The target is a START-like domain-containing protein from Porphyromonas.

Target sequence: MPLRQKRLYWPLFFRDDLIMEKNKLQLEYVFDRVSTRSLWRYLSTPDGLSEWFAYDVRLEDNGDFYFQWDKNSGEKASVLEQREGERIRFQWHREQDQNACFEFVIHHSELTGGKSLEVIDYIAPEEVADMEHFWNNLISRLRLSLGAPE

Starting nanobody, numbered sequentially along the chain: EVQLVESGGGLVQPGGSLRLSCAASGFTFSKAAMSWVRQAPGKGLEWVAVISRRGRDTDYVDSVKGRFTISRDNAKKSLYLQMNSLRAEDTAVYYCARLFRAFAFFFYIIGVRGQGTLVTVSS

A model of the two together, with the target as the first chain:
Amino acid sequence: MPLRQKRLYWPLFFRDDLIMEKNKLQLEYVFDRVSTRSLWRYLSTPDGLSEWFAYDVRLEDNGDFYFQWDKNSGEKASVLEQREGERIRFQWHREQDQNACFEFVIHHSELTGGKSLEVIDYIAPEEVADMEHFWNNLISRLRLSLGAPE
Amino acid sequence: EVQLVESGGGLVQPGGSLRLSCAASGFTFSKAAMSWVRQAPGKGLEWVAVISRRGRDTDYVDSVKGRFTISRDNAKKSLYLQMNSLRAEDTAVYYCARLFRAFAFFFYIIGVRGQGTLVTVSS
Repeated sequence: MPLRQKRLYWPLFFRDDLIMEKNKLQLEYVFDRVSTRSLWRYLSTPDGLSEWFAYDVRLEDNGDFYFQWDKNSGEKASVLEQREGERIRFQWHREQDQNACFEFVIHHSELTGGKSLEVIDYIAPEEVADMEHFWNNLISRLRLSLGAPE
Repeated sequence: EVQLVESGGGLVQPGGSLRLSCAASGFTFSKAAMSWVRQAPGKGLEWVAVISRRGRDTDYVDSVKGRFTISRDNAKKSLYLQMNSLRAEDTAVYYCARLFRAFAFFFYIIGVRGQGTLVTVSS
């Protein structure tokens, strides 16, 4: 069942939802068949992120990212941490949730030589399964953009 | 295990009314925004109505505004849709859906949904 209908995630702002408790969610995806350089570009640059993560992504003069979700909506994030080819962490600017972060980490296995992408996000505990499905769909788009089968 | 079980569908004549119910289990119902979505034969999913966690905010697709009312009873872990002045174009499978927020709290995405209940509006 598709969860991708554009109108269903159009911004509905509810007064009841201004403050929510969030727990850390960590997901890991195998990416053995792409170079670290290619994967990193798609995780860390506006052009790369525009291919899979958001409708459009722009870099602002101060180094902040603007993530556009559609023609009428978007959100700013600061880069809290970046180590090239290893990790990048974004902090959303939204004042109601200053702890709202997400992070990409590339791991290399010393035992197998394999590569994986860890996605770190924050979600209400009762919504974990929904968020896992959401990220699985985004990662499928990333794989398609990289020309990498699962 | 999260479950959403819809009921109350059936055959009704144009101008009639139906009340749909959804029984929720396996999650903290009072912490989730909820939605009714529908799928007409051969069509994609259409959101119908949404309601906030405590029921203070609701919204509807324009085609049902004034005719349908979404409500919830958090003590009974139940979601409802009162459908009045039904029209042939309201014929669809209706699904109860839990919403979750992605990125920056500006939009909701349909998460878990039930198996649906069929509403047929026909003379």

Every structure and binding effect described here is a computed prediction, and nothing has been measured.

The first mutant makes two changes to the nanobody, Asp59Gly and Ala102Gly, and ranks about level with the starting design, which remains the incumbent. Asp59 in CDR2 has no steady partner, and glycine there only grazes the target's Trp10. In CDR3, position 102 gives up packing against target Phe134, while the neighboring Phe103 picks up target Met131. Neither deleted side chain seems essential in this setting.

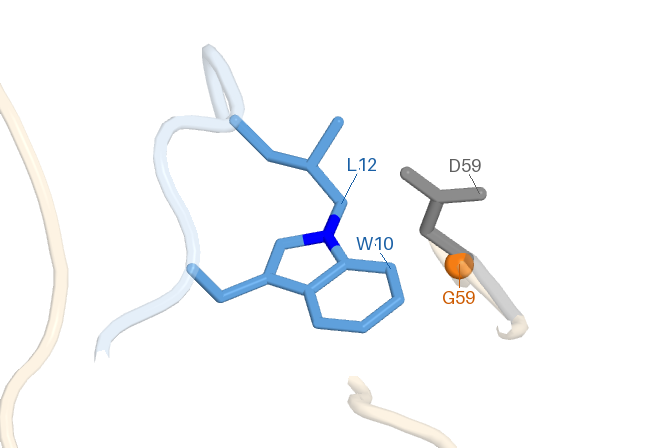
Asp59Gly near target Trp10 and Leu12, with the old binder laid onto the new pose, the old side chain gray, the new one orange and target residues blue. Throughout, dashed lines are the polar contacts of just the one model drawn; the discussion ignores those that don't recur across predictions.

Phe103Trp with Tyr108Gly, both in CDR3, ranks worse. In the incumbent, Phe103 nestles among the target's Phe53, Trp69, Trp92, Phe134, Trp135 and Leu138, while Tyr108 lies against target Phe14 and hydrogen-bonds to Asp17. The mutant has no reliable pose, so crowding by tryptophan and loss of the tyrosine's grip are only possible explanations.

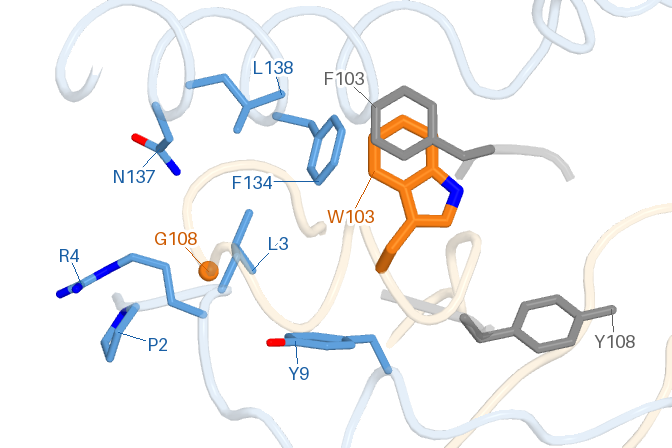
Phe103Trp and Tyr108Gly laid onto the earlier pose, near target Tyr9, Phe134 and Leu138.

The CDR3 pair Arg98Leu and Phe100Tyr gives a poorer predicted binder. Leucine cannot keep Arg98's salt bridge to target Asp130, and tyrosine adds a hydroxyl where Phe100 fits against target Glu127, Asp130, Met131 and Phe134. Either could be costly, but the mutant's placement is too uncertain to tell.

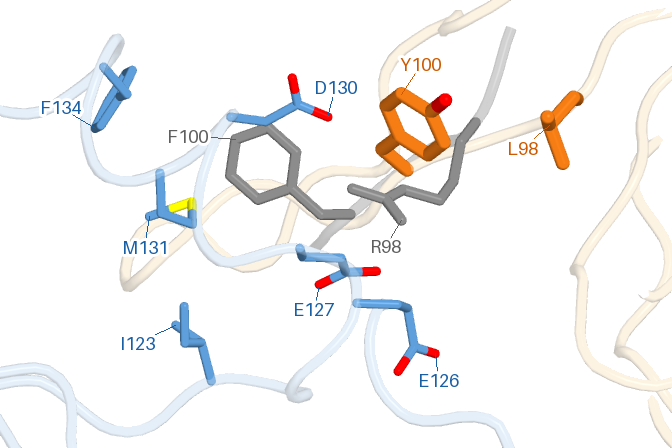
Arg98Leu and Phe100Tyr beside target Glu127, Asp130, Met131 and Phe134.

Combining Arg53Tyr in CDR2 with Tyr108Thr leaves the ranking essentially unchanged, and the incumbent stays. Arg53 ordinarily pairs with the target's Asp17 and hydrogen-bonds to the backbone of Asp16. Replacing both it and Tyr108 looks expensive, and with no dependable pose, the contacts cannot explain the tie.

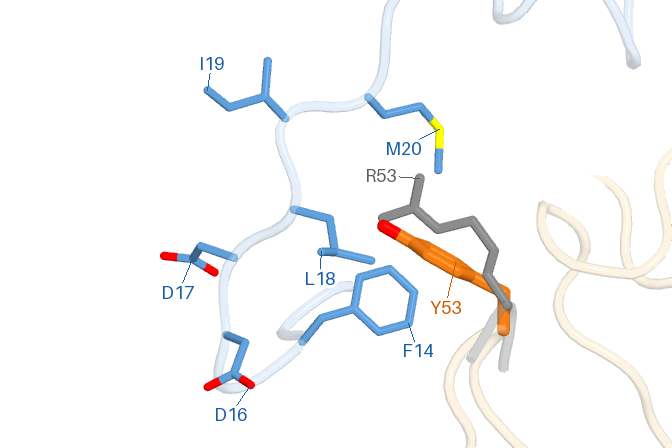
Arg53Tyr alongside target Phe14, Asp16 and Asp17.

Arg98Leu with Phe105Pro scores below the incumbent. The charge facing target Asp130 disappears again, along with a CDR3 ring that rests on target Lys22. No clear pose emerges. Both mutants containing Leu98 rank worse, which suggests that the salt bridge matters, though neither tests it alone.

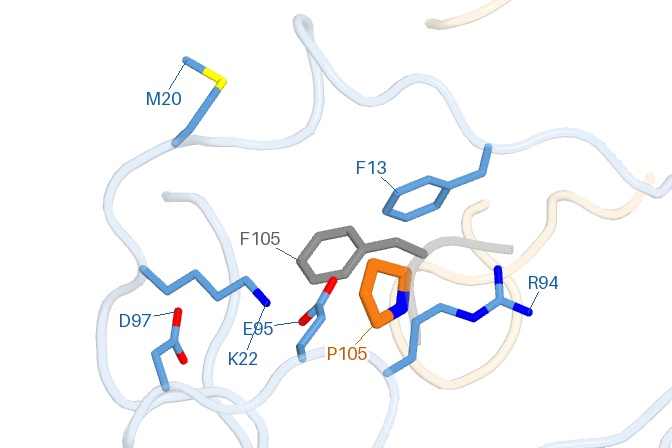
Phe105Pro among target Met20, Lys22, Arg94 and Glu95.

A mutant carrying Arg53Tyr and Phe100Asn is predicted to bind more weakly. Its geometry is unresolved, but a small, polar asparagine is an unlikely substitute for a ring against the target's helical Met131 and Phe134. The loss of arginine's attraction to target Asp17 may contribute too.

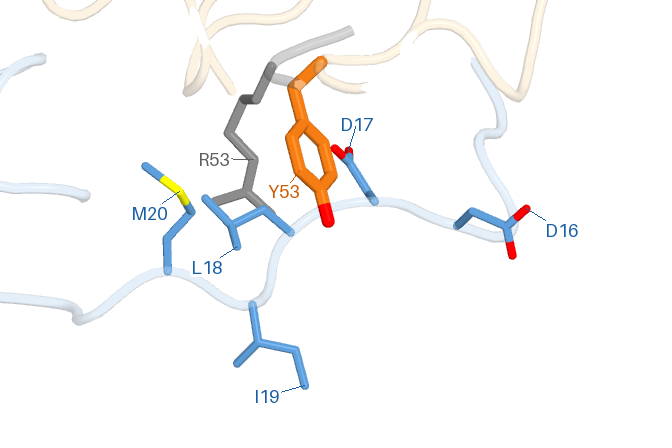
Arg53Tyr with the target loop from Asp16 to Met20.

Phe105Pro together with Phe107Leu ranks better and becomes the incumbent. The pose shifts, and Pro105 lies against the target's Glu75, Trp92, Arg94 and Glu95 instead of Lys22. Leu107 keeps the old ring's contacts with target Tyr9 and Trp69, trading Trp10 for Pro11. A stiffer, less bulky CDR3 may settle more comfortably here, even though binder Trp47 and Ala102 lose some packing. The gain belongs to the pair, since neither mutation is tested separately.

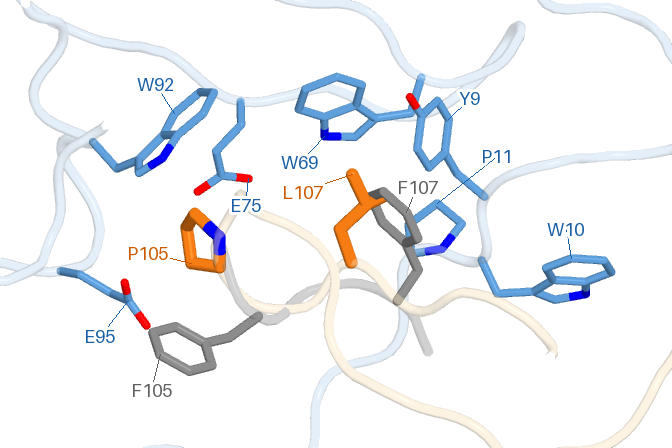
Phe105Pro and Phe107Leu with target Tyr9, Pro11, Trp69, Glu75, Trp92 and Glu95.

Arg101Lys plus the reversal Leu107Phe is computed to be unfavorable. In CDR3, Arg101 touches target Asp17 and Met20 and uses its backbone to hydrogen-bond to Glu127, whereas lysine retains only Met20. Phe107 meets the same target residues as leucine. The visible loss is therefore mainly at 101, although the larger ring could also disturb the loop.

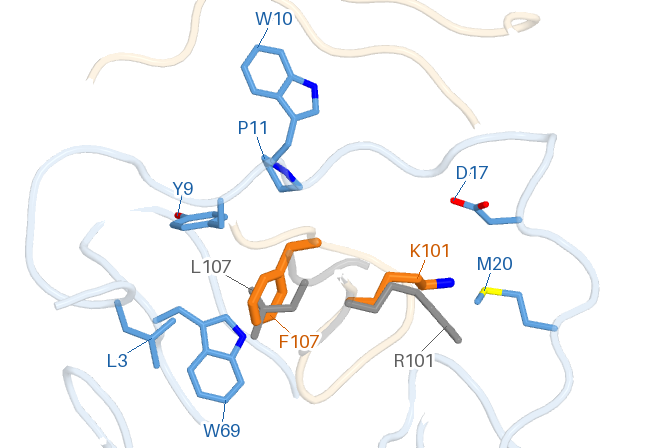
Arg101Lys and Leu107Phe near target Tyr9, Pro11, Asp17, Met20 and Trp69.

With Asp57Ile and Ala102Leu, the nanobody ranks worse. Asp57 in CDR2 holds the target's Arg15 through a salt bridge and a hydrogen bond to its backbone, and an isoleucine side chain can supply neither. Ala102 only skims target Tyr9 and Met131, but there may be no room for leucine. Both ideas are tentative because the mutant cannot be placed reliably.

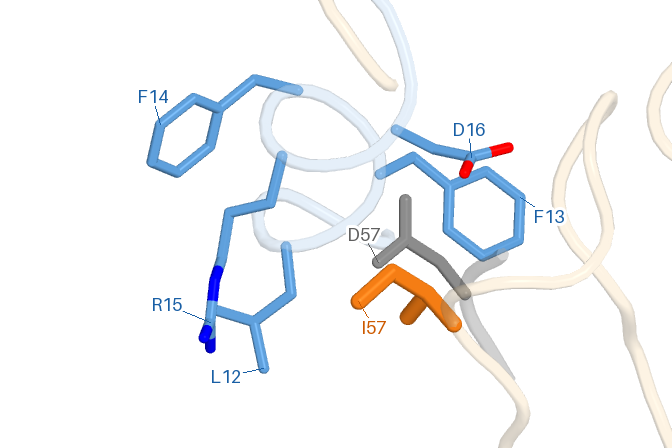
Asp57Ile next to target Phe14, Arg15 and Asp16.

Phe100Leu and Ala104Gly make a far poorer predicted binder. One removes the ring against the target helix around Met131, and the other removes a methyl group against target Trp69 and Trp92. Thinning both patches while loosening CDR3 could account for the drop, but there is no trustworthy pose to check.

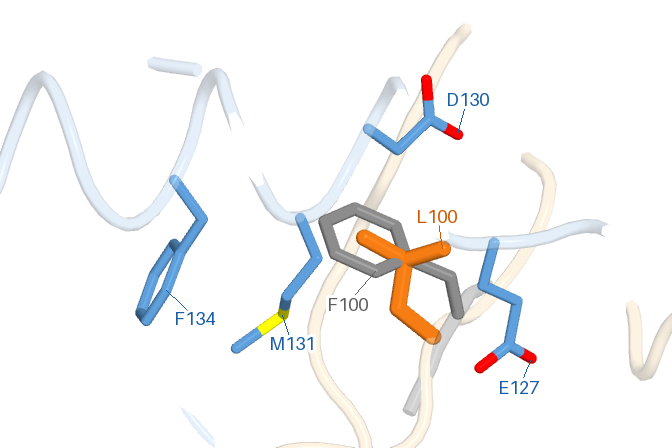
Phe100Leu facing target Glu127, Asp130, Met131 and Phe134.

Ala32Phe in CDR1 and Arg54Ser in CDR2 yield a mutant predicted to bind more tightly, and both are carried forward. Where alanine has no steady contact, Phe32 reaches the target's Glu126 and Glu127. Ser54 gives up a salt bridge to target Asp16 but hydrogen-bonds to it through both side chain and backbone. Binder Lys31 also gains a salt bridge to target Glu126. Added CDR1 packing and a compact partner for the aspartate could each help.

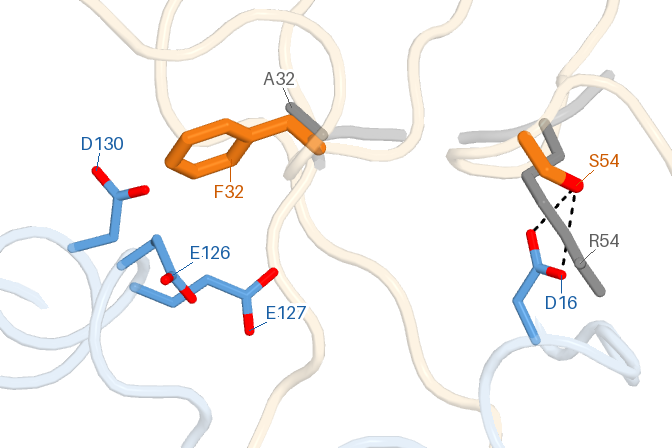
Ala32Phe and Arg54Ser with target Asp16, Glu126 and Glu127.

Asp57Glu with Pro105Asn scores above the incumbent and replaces it. Glu57 loses the salt bridge to target Arg15, but the longer side chain hydrogen-bonds to the backbone of both Arg15 and Asp16. Nearby, binder Arg53 gains a salt bridge and other contacts with target Asp17. Asn105 exchanges proline's packing for faint contact with target Leu18, Lys22 and Glu95. A better fit along CDR2 is one plausible reading, and greater freedom in CDR3 is another.

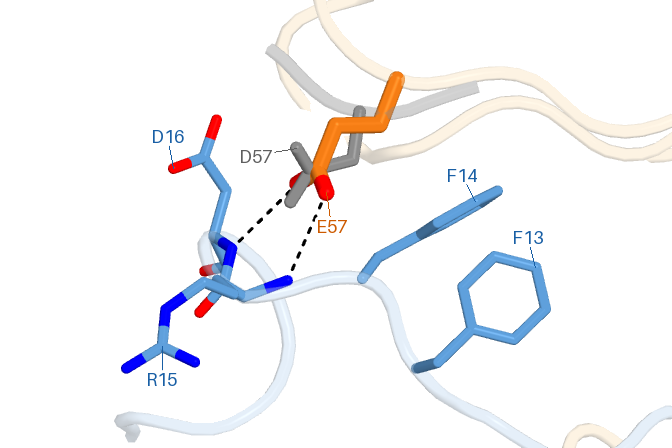
Asp57Glu along the target loop from Phe13 to Asp16.

Pairing Arg56Ser with the reversal Asn105Pro ranks worse. Arg56 in CDR2 forms a salt bridge with target Asp16, which serine scarcely reaches. The restored proline rests on target Glu95 without recovering its earlier, broader packing. Losing a positive charge beside this acidic loop may hurt, though proline could share the responsibility.

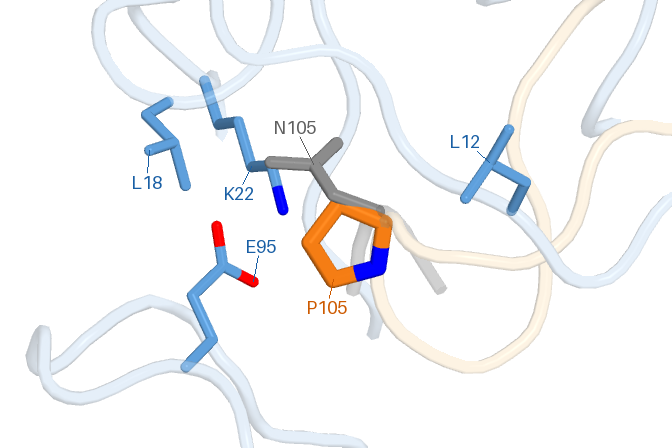
Asn105Pro near target Leu12, Leu18, Lys22 and Glu95.

Phe100Leu combined with Arg101Lys is predicted to weaken binding. Leu100 touches the same target residues as phenylalanine, though perhaps less snugly. Lys101 preserves a salt bridge to target Glu127 but loses arginine's packing on Met20 and its hydrogen bond to the backbone of Asp17. Each of these conservative mutations has now ranked worse in two pairings, hinting that the flat ring and the branched guanidinium group matter beyond simple hydrophobicity and charge.

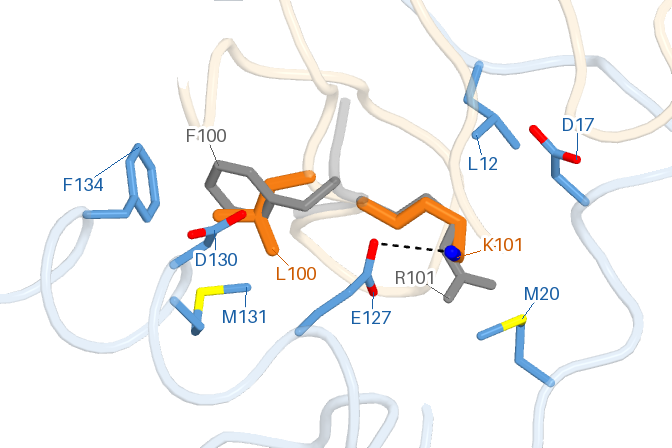
Phe100Leu and Arg101Lys amid target Asp17, Met20, Glu127, Met131 and Phe134.

Gly111Lys and Val112His, at the end of CDR3, score far below the incumbent. Both original residues just brush target Asp130. His112 still does, and Lys111 grazes target His133, so direct contacts explain little of the fall. Binder Arg53 and Arg101 lose hydrogen bonds with target Asp17, raising the possibility that bulk at the loop's base disturbs the fit farther away.

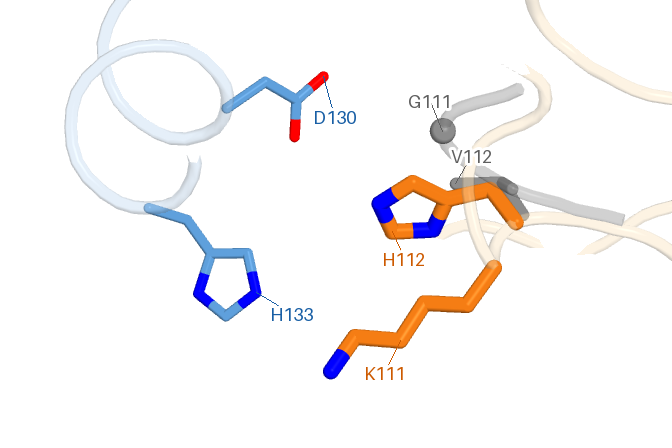
Gly111Lys and Val112His by target Asp130 and His133, with the old binder laid onto the new pose.

The combination of Phe32Tyr and Asn105Asp is computed to be unfavorable. Tyr32 replaces packing on target Glu126 with a hydrogen bond to its backbone. Asp105 gains a salt bridge to target Lys22 and hydrogen bonds with Ile19 and Arg94. Meanwhile, binder Lys31 and Phe106 lose packing on target Glu126 and Glu95, respectively. Polar groups must shed water to pair up, and these new bonds may not repay that cost.

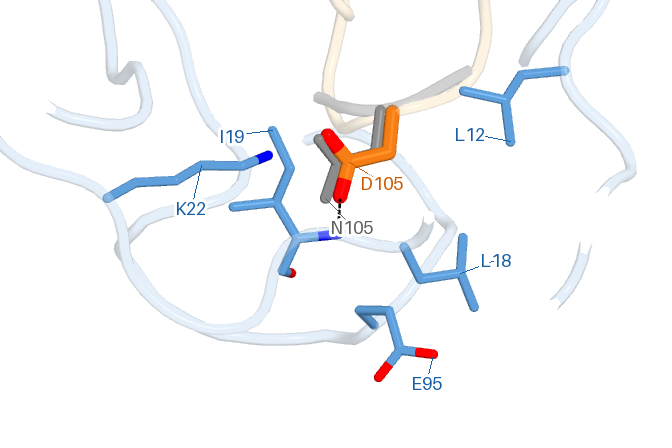
Asn105Asp with target Leu18, Ile19, Lys22 and Glu95.

Leu99Asn with Tyr108Pro ranks far worse. Position 99 in CDR3 hardly meets target Glu127 either way. Tyr108, however, lies against target Trp10, Leu12, Phe14 and Asp17, hydrogen-bonds to Asp17, and pairs backbone to backbone with Trp10. Proline has no aromatic ring, hydroxyl or backbone NH, and keeps only the Trp10 packing. Since the earlier mutant containing Thr108 held level, backbone disruption is a likelier cause than ring loss alone, and Asn99 may also unsettle the loop.

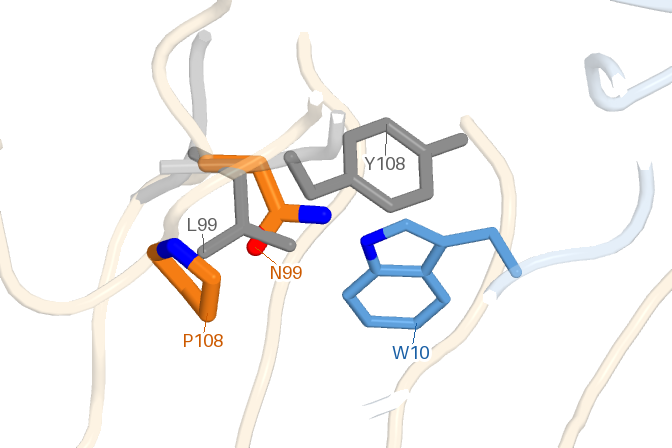
Leu99Asn and Tyr108Pro with target Trp10, the old binder overlaid on the new pose.

Ala104Gly and Phe106Gly produce a better predicted binder, which becomes the incumbent. Position 104 goes from packing on target Trp92 and Ala100 to light contact with Ile19, Trp92 and Glu95. Gly106 sheds the ring's contacts with target Glu75, Trp92, Arg94 and Glu95 but keeps the backbone hydrogen bond with Leu12. Between the glycines, Asn105 now leans on target Leu18 and hydrogen-bonds to the backbone of Ile19. Flexibility may let this stretch follow the target more closely. Ala104Gly also appeared in a far worse mutant alongside Phe100Leu, so its own contribution is unclear.

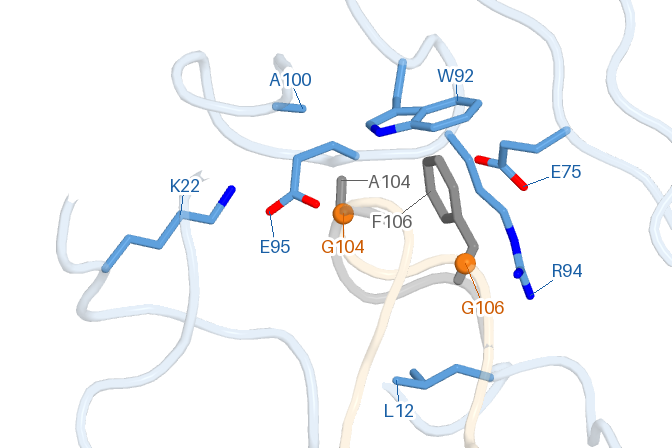
Ala104Gly and Phe106Gly near target Leu12, Glu75, Trp92, Arg94 and Glu95.

This mutant is the best design overall and ranks far better than the start. It carries Ala32Phe, Arg54Ser, Asp57Glu, Ala104Gly, Phe105Asn (by way of proline), Phe106Gly and Phe107Leu, and its interface is predicted with confidence.

Final sequence: EVQLVESGGGLVQPGGSLRLSCAASGFTFSKFAMSWVRQAPGKGLEWVAVISRSGRETDYVDSVKGRFTISRDNAKKSLYLQMNSLRAEDTAVYYCARLFRAFGNGLYIIGVRGQGTLVTVSS

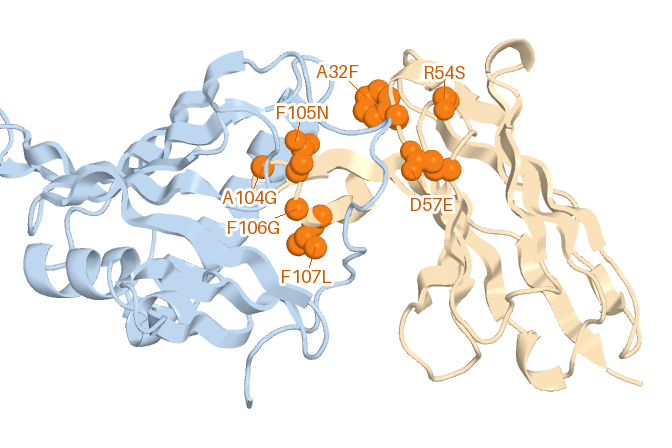
The final complex, with the target pale blue, the binder pale orange and side chains that differ from the start as orange spheres.

The predictions favor a binder with aromatic anchors in CDR3: Phe100 against the target helix at Met131 and Phe134, and Phe103 among target Phe53, Trp69, Trp92 and Phe134. Binder Tyr108 runs along the target loop from Trp10 to Asp17, and positions 106 and 108 appear to need backbones able to hydrogen-bond with it. Between the anchors, a small, flexible Gly104, Asn105 and Gly106 stretch is favored, followed by a hydrophobic Leu107 against target Tyr9 and Trp69.

Around that core, the target's acidic residues suit the binder's arginines, with Arg53 facing Asp17, Arg56 facing Asp16, Arg98 facing Asp130, and Arg101 facing Glu126 and Glu127. Binder Ser54 and Glu57 supply hydrogen bonds around target Asp16, while Phe32 packs against target Glu126.

Because mutations come in pairs, the warnings are provisional. The predictions disfavor replacing the phenylalanines at 100 and 103, giving up arginine at 56, 98 or 101, placing proline at 108, and adding bulky polar side chains at 111 and 112. They also suggest that an extra polar bond is no sure gain when it comes at the expense of packing.